User: The target is the sulfur carrier protein ThiS from Gammaproteobacteria: MDIIVNGKPHKTNEKCTISQLLADLGMHATHIAVEVNMTVVSRSQHSQFVLSQHDRVEIIQAVGGG
The starting design is a 79-residue minibinder: SRARQVFFNSGGKEYSFFVEEDENGKLLEAVLIKKSENKPTILAYADAGDYDNAREYLDAVKEKFPDIDFSKVEKELFQ

The two are predicted to dock like this:
């Protein structure tokens, strides 16, 4: 399955969830925002949100406290 | 739960404001994102327990970022 992650092509499994994508990319930051096709997917939904073919995913990590 | 997202512009820059509340209006998650062509940035993030509701989160964010115009966020979330 082909998706775009942070503007770059990415190949993943057909039933890949946001949580699985984050784990595959080694992204473990305390505060992460994920947008799929410009819509924020709440953190509580990451394990249940299944990505689709050609989804555009933006993964945004906090740079440190304010 | 109820999730709401507002896209808005201020000072020639694009932002996204996201909140999620439970059925009682308790805040579960919130994030302010500054959008850019190169790299979006989290300006403020809240977990459950950080604020009682979206109003308290927005008020804190407005205090932290006085140069950002949140009037569209006010209209869409609270009117």
């Amino acid at each position: 399955m082909d998706i775009i992650v942070n503007g770059k092509p990415h190949k993943t499994n057909e039933k890949c969830t946001i949580s699985q994508l984050l784990a595959d990319l080694g992204m473990h930051a305390t505060h992460i925002a994920v947008e799929v096709n410009m819509t924020v997917v709440s953190r509580s939904q990451h394990s249940q949100f299944v990505l689709s073919q050609h989804d555009r995913v933006e993964i945004i990590q906090a740079v440190g406290g304010g | 739960s109820r999730a709401r997202q507002v896209f808005f512009n201020s000072g020639g820059k694009e932002y996204s404001f996201f909140v999620e509340e439970d059925e009682n209006g308790k805040l579960l998650e919130a994030v302010l994102i500054k959008k850019s062509e190169n790299k979006p940035t989290i300006l403020a993030y809240a977990d459950a327990g950080d604020y009682d509701n979206a109003r308290e989160y927005l008020d804190a964010v407005k205090e932290k970022f006085p140069d950002i115009d949140f009037s569209k966020v006010e209209k869409e979330l609270f009117q």
How does it sit?

Advisor: It lays its strands against ThiS. Binder Gln5, Phe7 and Phe18 cover target Met38, Thr39, Val40 and Ser42, while binder Glu29 meets target Arg43. Binder Ile33, Pro40 and Ile42 gather around target Ile60, and binder Tyr45 and Asp47 reach target His31. Every structure and outcome here is computed, not measured.

User: Each round edits the baseline, the best binder so far. How would you describe the impact of lysine 35 to phenylalanine with tyrosine 45 to isoleucine? Lys35 forms a salt bridge with target Glu35, and Tyr45 rests against target His31.

Advisor: Negative, most likely. Phe35 touches target Glu35 and Met38 without the salt bridge, and Ile45 touches target His31 and Arg43. Either edit could be responsible.

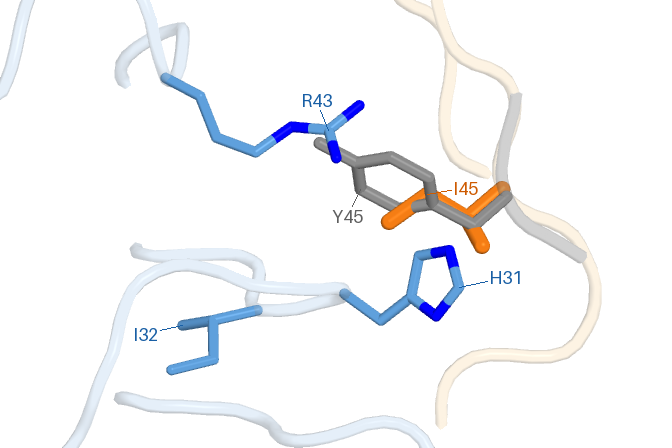
Tyrosine 45 to isoleucine near target His31 and Arg43, with the old side chain gray, the new one orange and target residues blue. Only one of the repeated predictions is pictured each time, with dashes for its possible hydrogen bonds; the text follows the consensus of the predictions, so the two can differ.

User: Phe18 lies against target Val40 and Ser42. Is phenylalanine 18 to asparagine likely to strengthen binding?

Advisor: No, it is predicted to weaken it. Asn18 reaches only Val40, and binder Gln5 loses its hydrogen bonds to the target backbone. A small polar group probably covers this patch poorly.

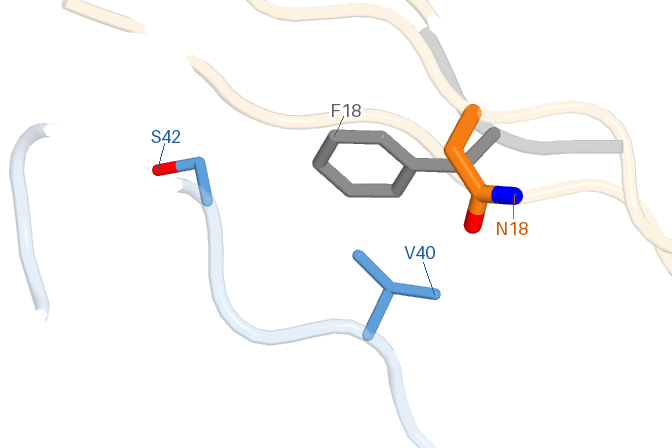
Phenylalanine 18 to asparagine, with target Val40 and Ser42.

User: What's the effect of asparagine 38 to glycine with isoleucine 42 to valine? Asn38 has no lasting contact; Ile42 touches target Ala33, Ile60, Gln61 and Ala62.

Advisor: Neutral, as modelled. Val42 gives up Ala33 but forms a backbone hydrogen bond with Gln61. Binder Val31 picks up target Ala33, perhaps compensating.

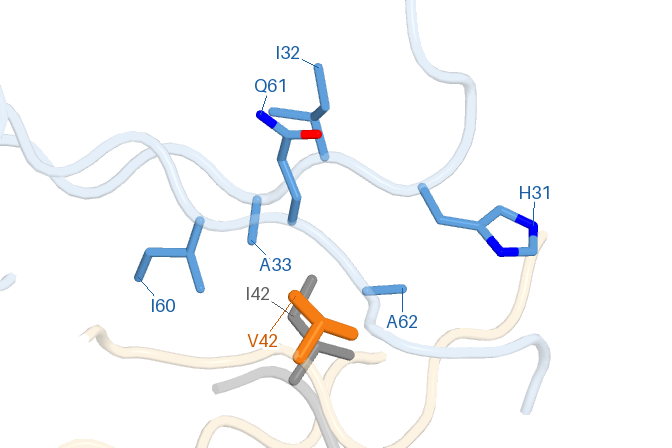
Isoleucine 42 to valine, with target Ala33, Ile60, Gln61 and Ala62.

User: Phe7 leans on target Met38. What's the verdict on phenylalanine 7 to methionine?

Advisor: Favourable: predicted binding improves, and Met7 joins the baseline. It touches the same Met38, so the contacts don't explain the gain, though a flexible chain may fit more comfortably.

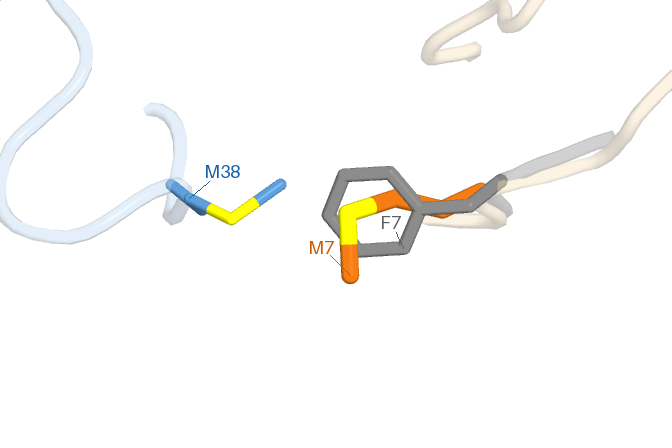
Phenylalanine 7 to methionine, with target Met38.

User: Pro40 sits against target Ile60. How would you describe the impact of proline 40 to lysine?

Advisor: Negligible, most likely, so Pro40 stays. Lys40 forms a salt bridge with target Glu35 and touches target Glu58 and Ile60. Binder Ile33 loses Ile60, which may offset those gains.

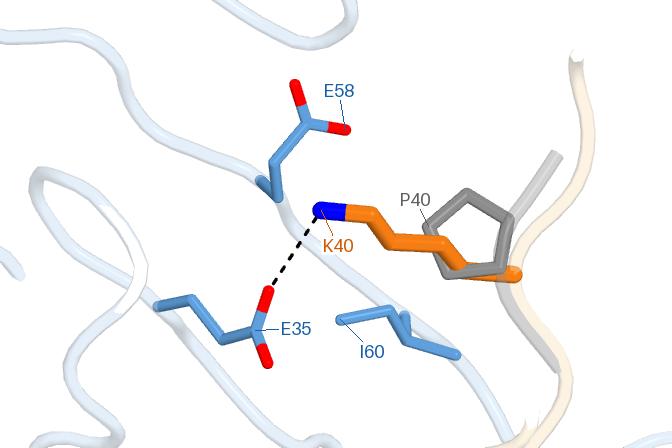
Proline 40 to lysine, with target Glu35, Glu58 and Ile60.

User: Is glutamate 20 to histidine with isoleucine 42 to lysine likely to strengthen binding? Glu20 hydrogen-bonds to target Ser44, and Ile42 covers the patch around target Ala33 and Ile60.

Advisor: No, predicted binding is far weaker. His20 touches target Ser42 instead. Lys42 leaves Ala33 and Ile60 and bonds to the backbone of target His31, which loses its hydrogen bond with binder Asp47. A charge probably suits this nonpolar patch badly, but neither edit is tested alone.

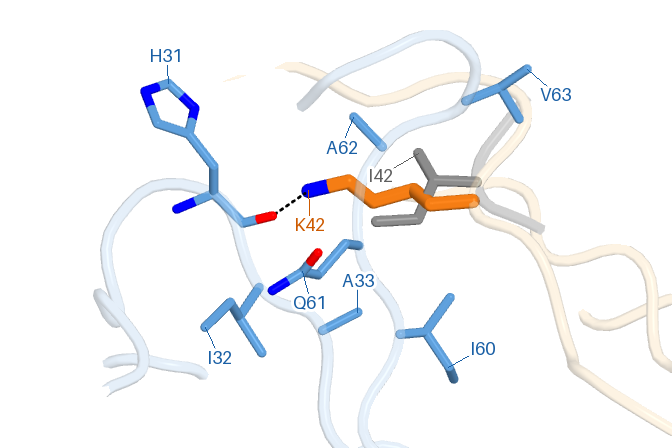
Isoleucine 42 to lysine, with target His31, Ala33, Ile60, Gln61 and Ala62.

User: Binder Ile33 touches target Glu35 and Ile60. What's the effect of isoleucine 33 to phenylalanine?

Advisor: Negative, by prediction. The ring keeps those partners and adds target Ala33 and Val40. The contacts don't account for the loss, although the ring may be too bulky here.

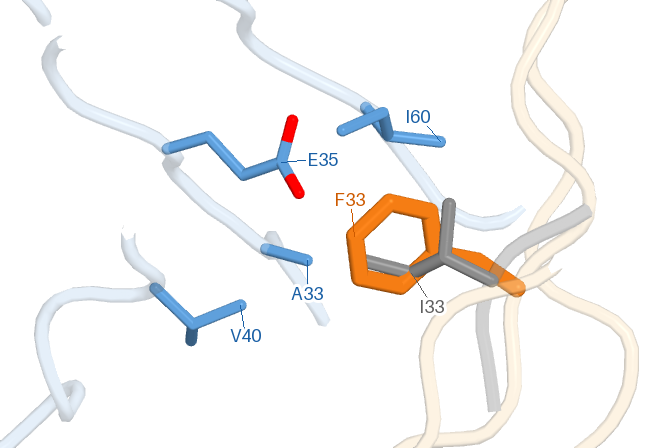
Isoleucine 33 to phenylalanine, with target Ala33, Glu35, Val40 and Ile60.

User: Glu29 lies against target Arg43 and hydrogen-bonds to its backbone. What's the verdict on glutamate 29 to aspartate?

Advisor: Neutral. Predicted binding is about unchanged, and Glu29 stays. Asp29 keeps both interactions and adds a salt bridge to Arg43. Either carboxylate seems able to hold that backbone.

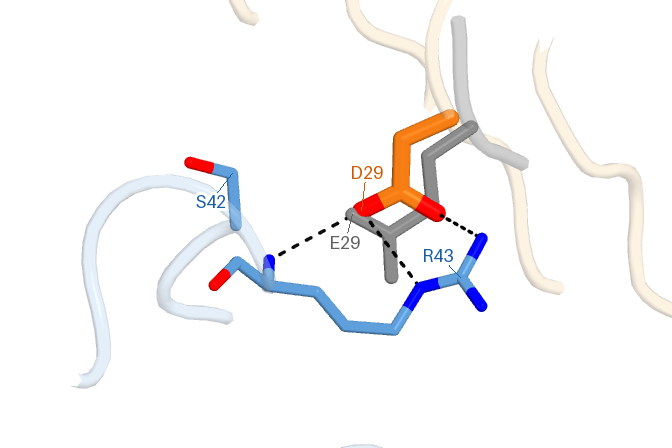
Glutamate 29 to aspartate, with target Ser42 and Arg43.

User: How would you describe the impact of valine 31 to isoleucine with lysine 35 to aspartate? Val31 only grazes target Ala33, and Lys35 pairs with target Glu35.

Advisor: Positive, most likely, and both enter the baseline. Ile31 settles against Ala33, Asp35 touches target Met38, and binder Pro40 gains target Glu58. Fuller packing may outweigh placing Asp35 near the similarly charged Glu35, but this round cannot apportion the credit.

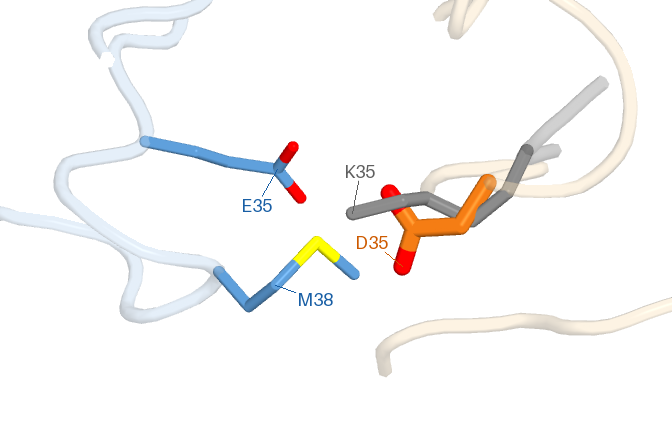
Lysine 35 to aspartate, with target Glu35 and Met38.

User: Glu29 still holds the backbone of target Arg43. Is glutamate 29 to tyrosine likely to strengthen binding?

Advisor: No, it is expected to weaken it greatly. Tyr29 touches target Ser42 and Arg43 without the backbone bond, and binder Asp47 loses its bond to target His31. Packing apparently cannot replace the carboxylate.

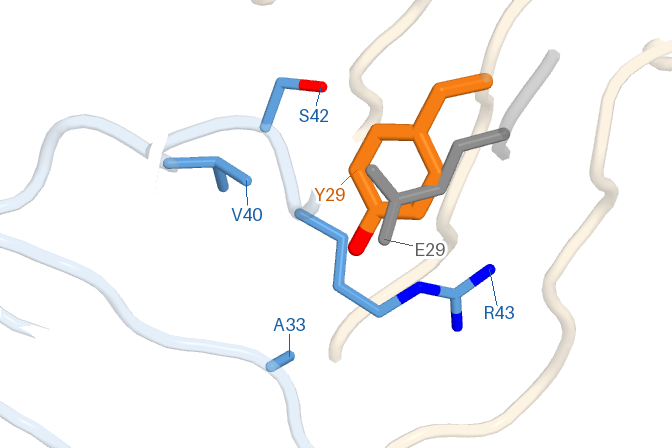
Glutamate 29 to tyrosine, with target Ser42 and Arg43.

User: What's the effect of aspartate 35 to histidine with lysine 75 to glutamate? Asp35 sits by target Glu35 and Met38; Lys75, on a helix, has no stable target partner.

Advisor: Neutral, as computed, so neither is kept. His35 hydrogen-bonds to Glu35 and still touches Met38, while Glu75 stays unengaged. That suggests the charge repulsion costs little.

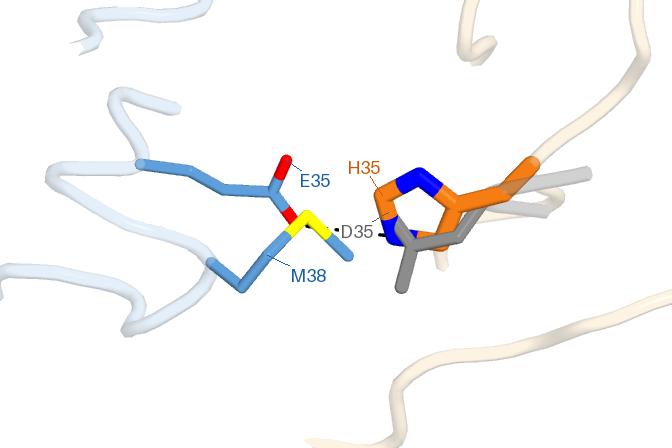
Aspartate 35 to histidine, with target Glu35 and Met38.

User: What's the verdict on phenylalanine 18 to leucine, replacing the ring over target Val40 and Ser42?

Advisor: Unfavourable, with weaker predicted binding. Leu18 touches both, but target Met38 loses its hydrogen bond with binder Gln5 and its contact with binder Met7. The ring may help seat the neighbouring strand.

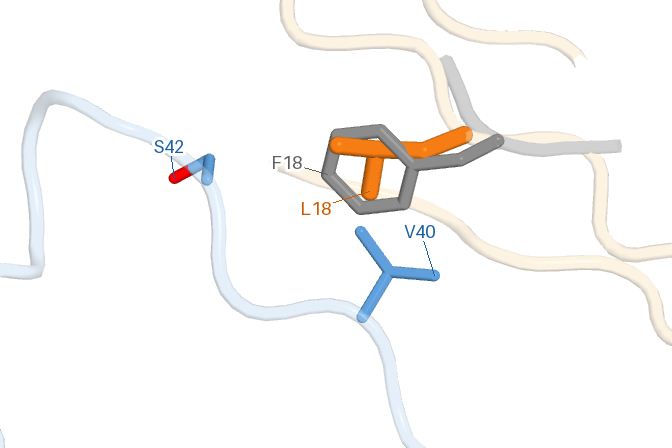
Phenylalanine 18 to leucine, with target Val40 and Ser42.

User: How would you describe the impact of phenylalanine 18 to tyrosine, on that same patch?

Advisor: Negative, most likely. Tyr18 keeps target Val40 and Ser42, but binder Glu20 loses its bond to target Ser44, and binder Glu29 no longer nestles against target Arg43. The added hydroxyl may disturb the local fit.

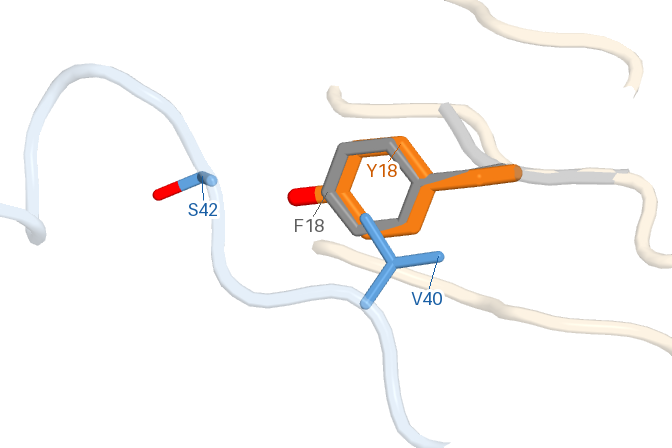
Phenylalanine 18 to tyrosine, with target Val40 and Ser42.

User: Is proline 40 to alanine with tyrosine 45 to lysine likely to strengthen binding? Pro40 touches target Glu58 and Ile60, and Tyr45 touches target His31.

Advisor: No, modelled binding falls sharply. Ala40 keeps only Ile60, Lys45 leaves His31 and sits near target Arg43, and binder Asp47 loses its His31 bond. Repulsion between positive charges and lost packing could both contribute.

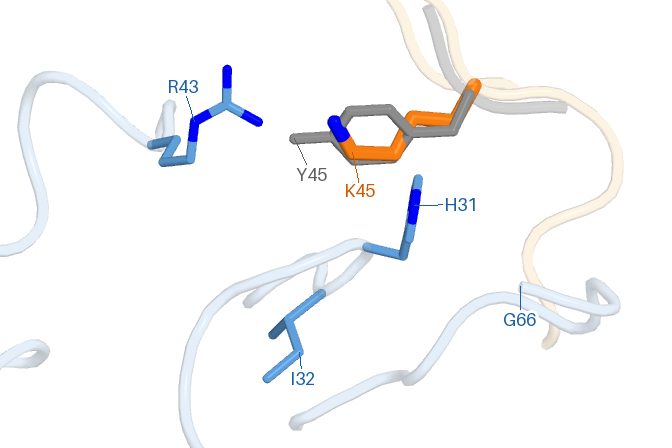
Tyrosine 45 to lysine, with target His31 and Arg43.

User: Binder Ala44 makes no consistent contact with the target. What's the effect of alanine 44 to asparagine?

Advisor: Neutral, by prediction. Asn44 finds no regular partner either, which probably explains it. The baseline stands.

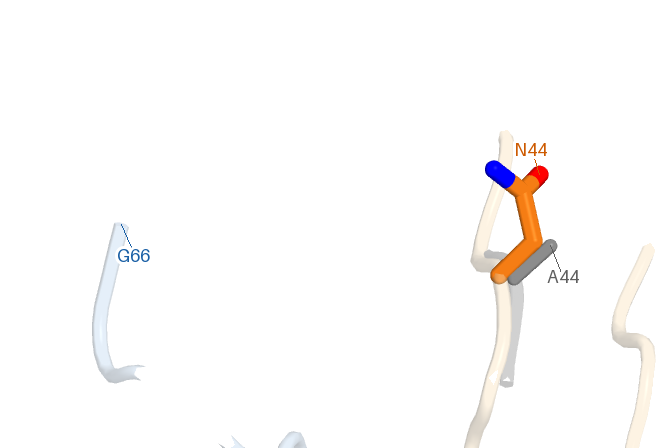
Alanine 44 to asparagine, with target Gly66.

User: What's the verdict on aspartate 35 to glycine with tyrosine 45 to phenylalanine? Asp35 lies by target Glu35 and Met38, and Tyr45 against target His31.

Advisor: Neutral. Expected binding is much the same, and neither is kept. Gly35 drops out of contact, while Phe45 touches target His31 and Arg43. Both the Asp35 side chain and the Tyr45 hydroxyl look dispensable, unless their effects cancel.

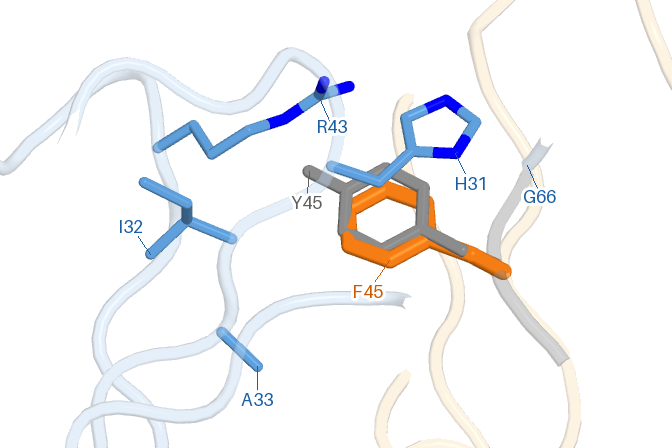
Tyrosine 45 to phenylalanine, with target His31 and Arg43.

User: Gln5 hydrogen-bonds to the backbone of target Met38 and Val40, and touches target Thr39 and Val40. How would you describe the impact of glutamine 5 to histidine?

Advisor: Negative, most likely. His5 keeps everything except the Met38 bond, and binder Met7 also loses Met38. Glutamine's flexible amide, both donor and acceptor, probably matches this backbone better.

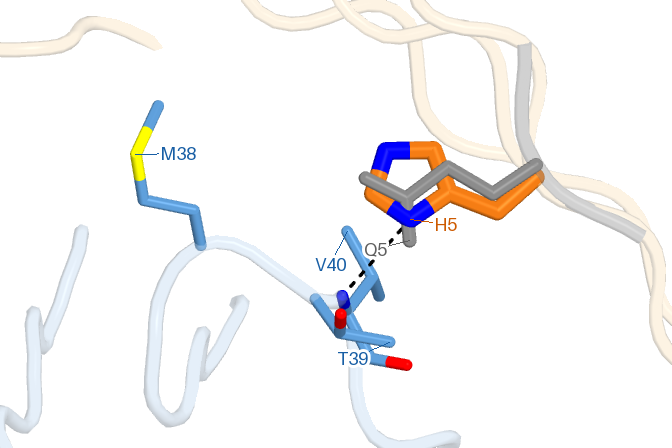
Glutamine 5 to histidine, with target Met38, Thr39 and Val40.

User: Is glutamate 29 to leucine likely to strengthen binding, where Glu29 bonds to the backbone of target Arg43?

Advisor: No, predicted binding is much weaker. Leu29 touches Arg43, but its side chain cannot hydrogen-bond, the likely problem. Binder Met7 also loses target Met38, and binder Asp47 its bond to target His31.

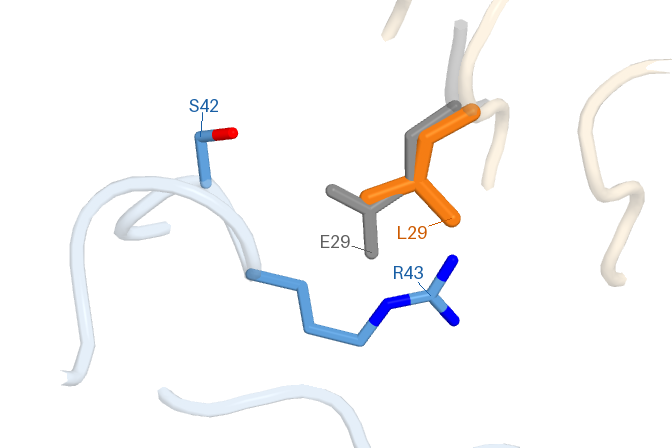
Glutamate 29 to leucine, with target Ser42 and Arg43.

User: Which design comes out best overall?

Advisor: The baseline carrying phenylalanine 7 to methionine, valine 31 to isoleucine and lysine 35 to aspartate. It is predicted to bind better than the start, with a confidently modelled interface.

Its sequence is: SRARQVMFNSGGKEYSFFVEEDENGKLLEAILIKDSENKPTILAYADAGDYDNAREYLDAVKEKFPDIDFSKVEKELFQ

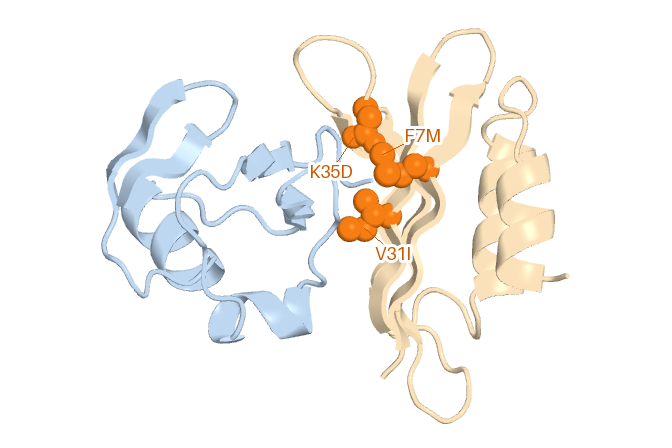
The final complex, with the target pale blue, the binder pale orange and side chains that differ from the start as orange spheres.

User: What does this target want from a binder?

Advisor: The predictions favour polar side chains that grip the target's backbone: glutamine at binder position 5 for target Met38 and Val40, and glutamate or aspartate at 29 for target Arg43. They also favour closely fitted nonpolar groups: methionine at 7 on target Met38, phenylalanine at 18 on target Val40, and isoleucines at 31, 33 and 42 across target Ala33 and Ile60, with valine apparently tolerated at 42.

Beside target His31, they favour an aromatic ring at binder position 45 and a hydrogen bond from binder Asp47. That bond disappears in every large predicted loss, although Asp47 itself is never edited. Binder positions 35, 40 and 44 look more forgiving, and extra salt bridges bring no clear gain.

The predictions argue against replacing Phe18, putting histidine at 5, placing a bulky ring at 33 or removing the carboxylate at 29. Lysine at 42 or 45 also looks risky, though that evidence comes from paired edits.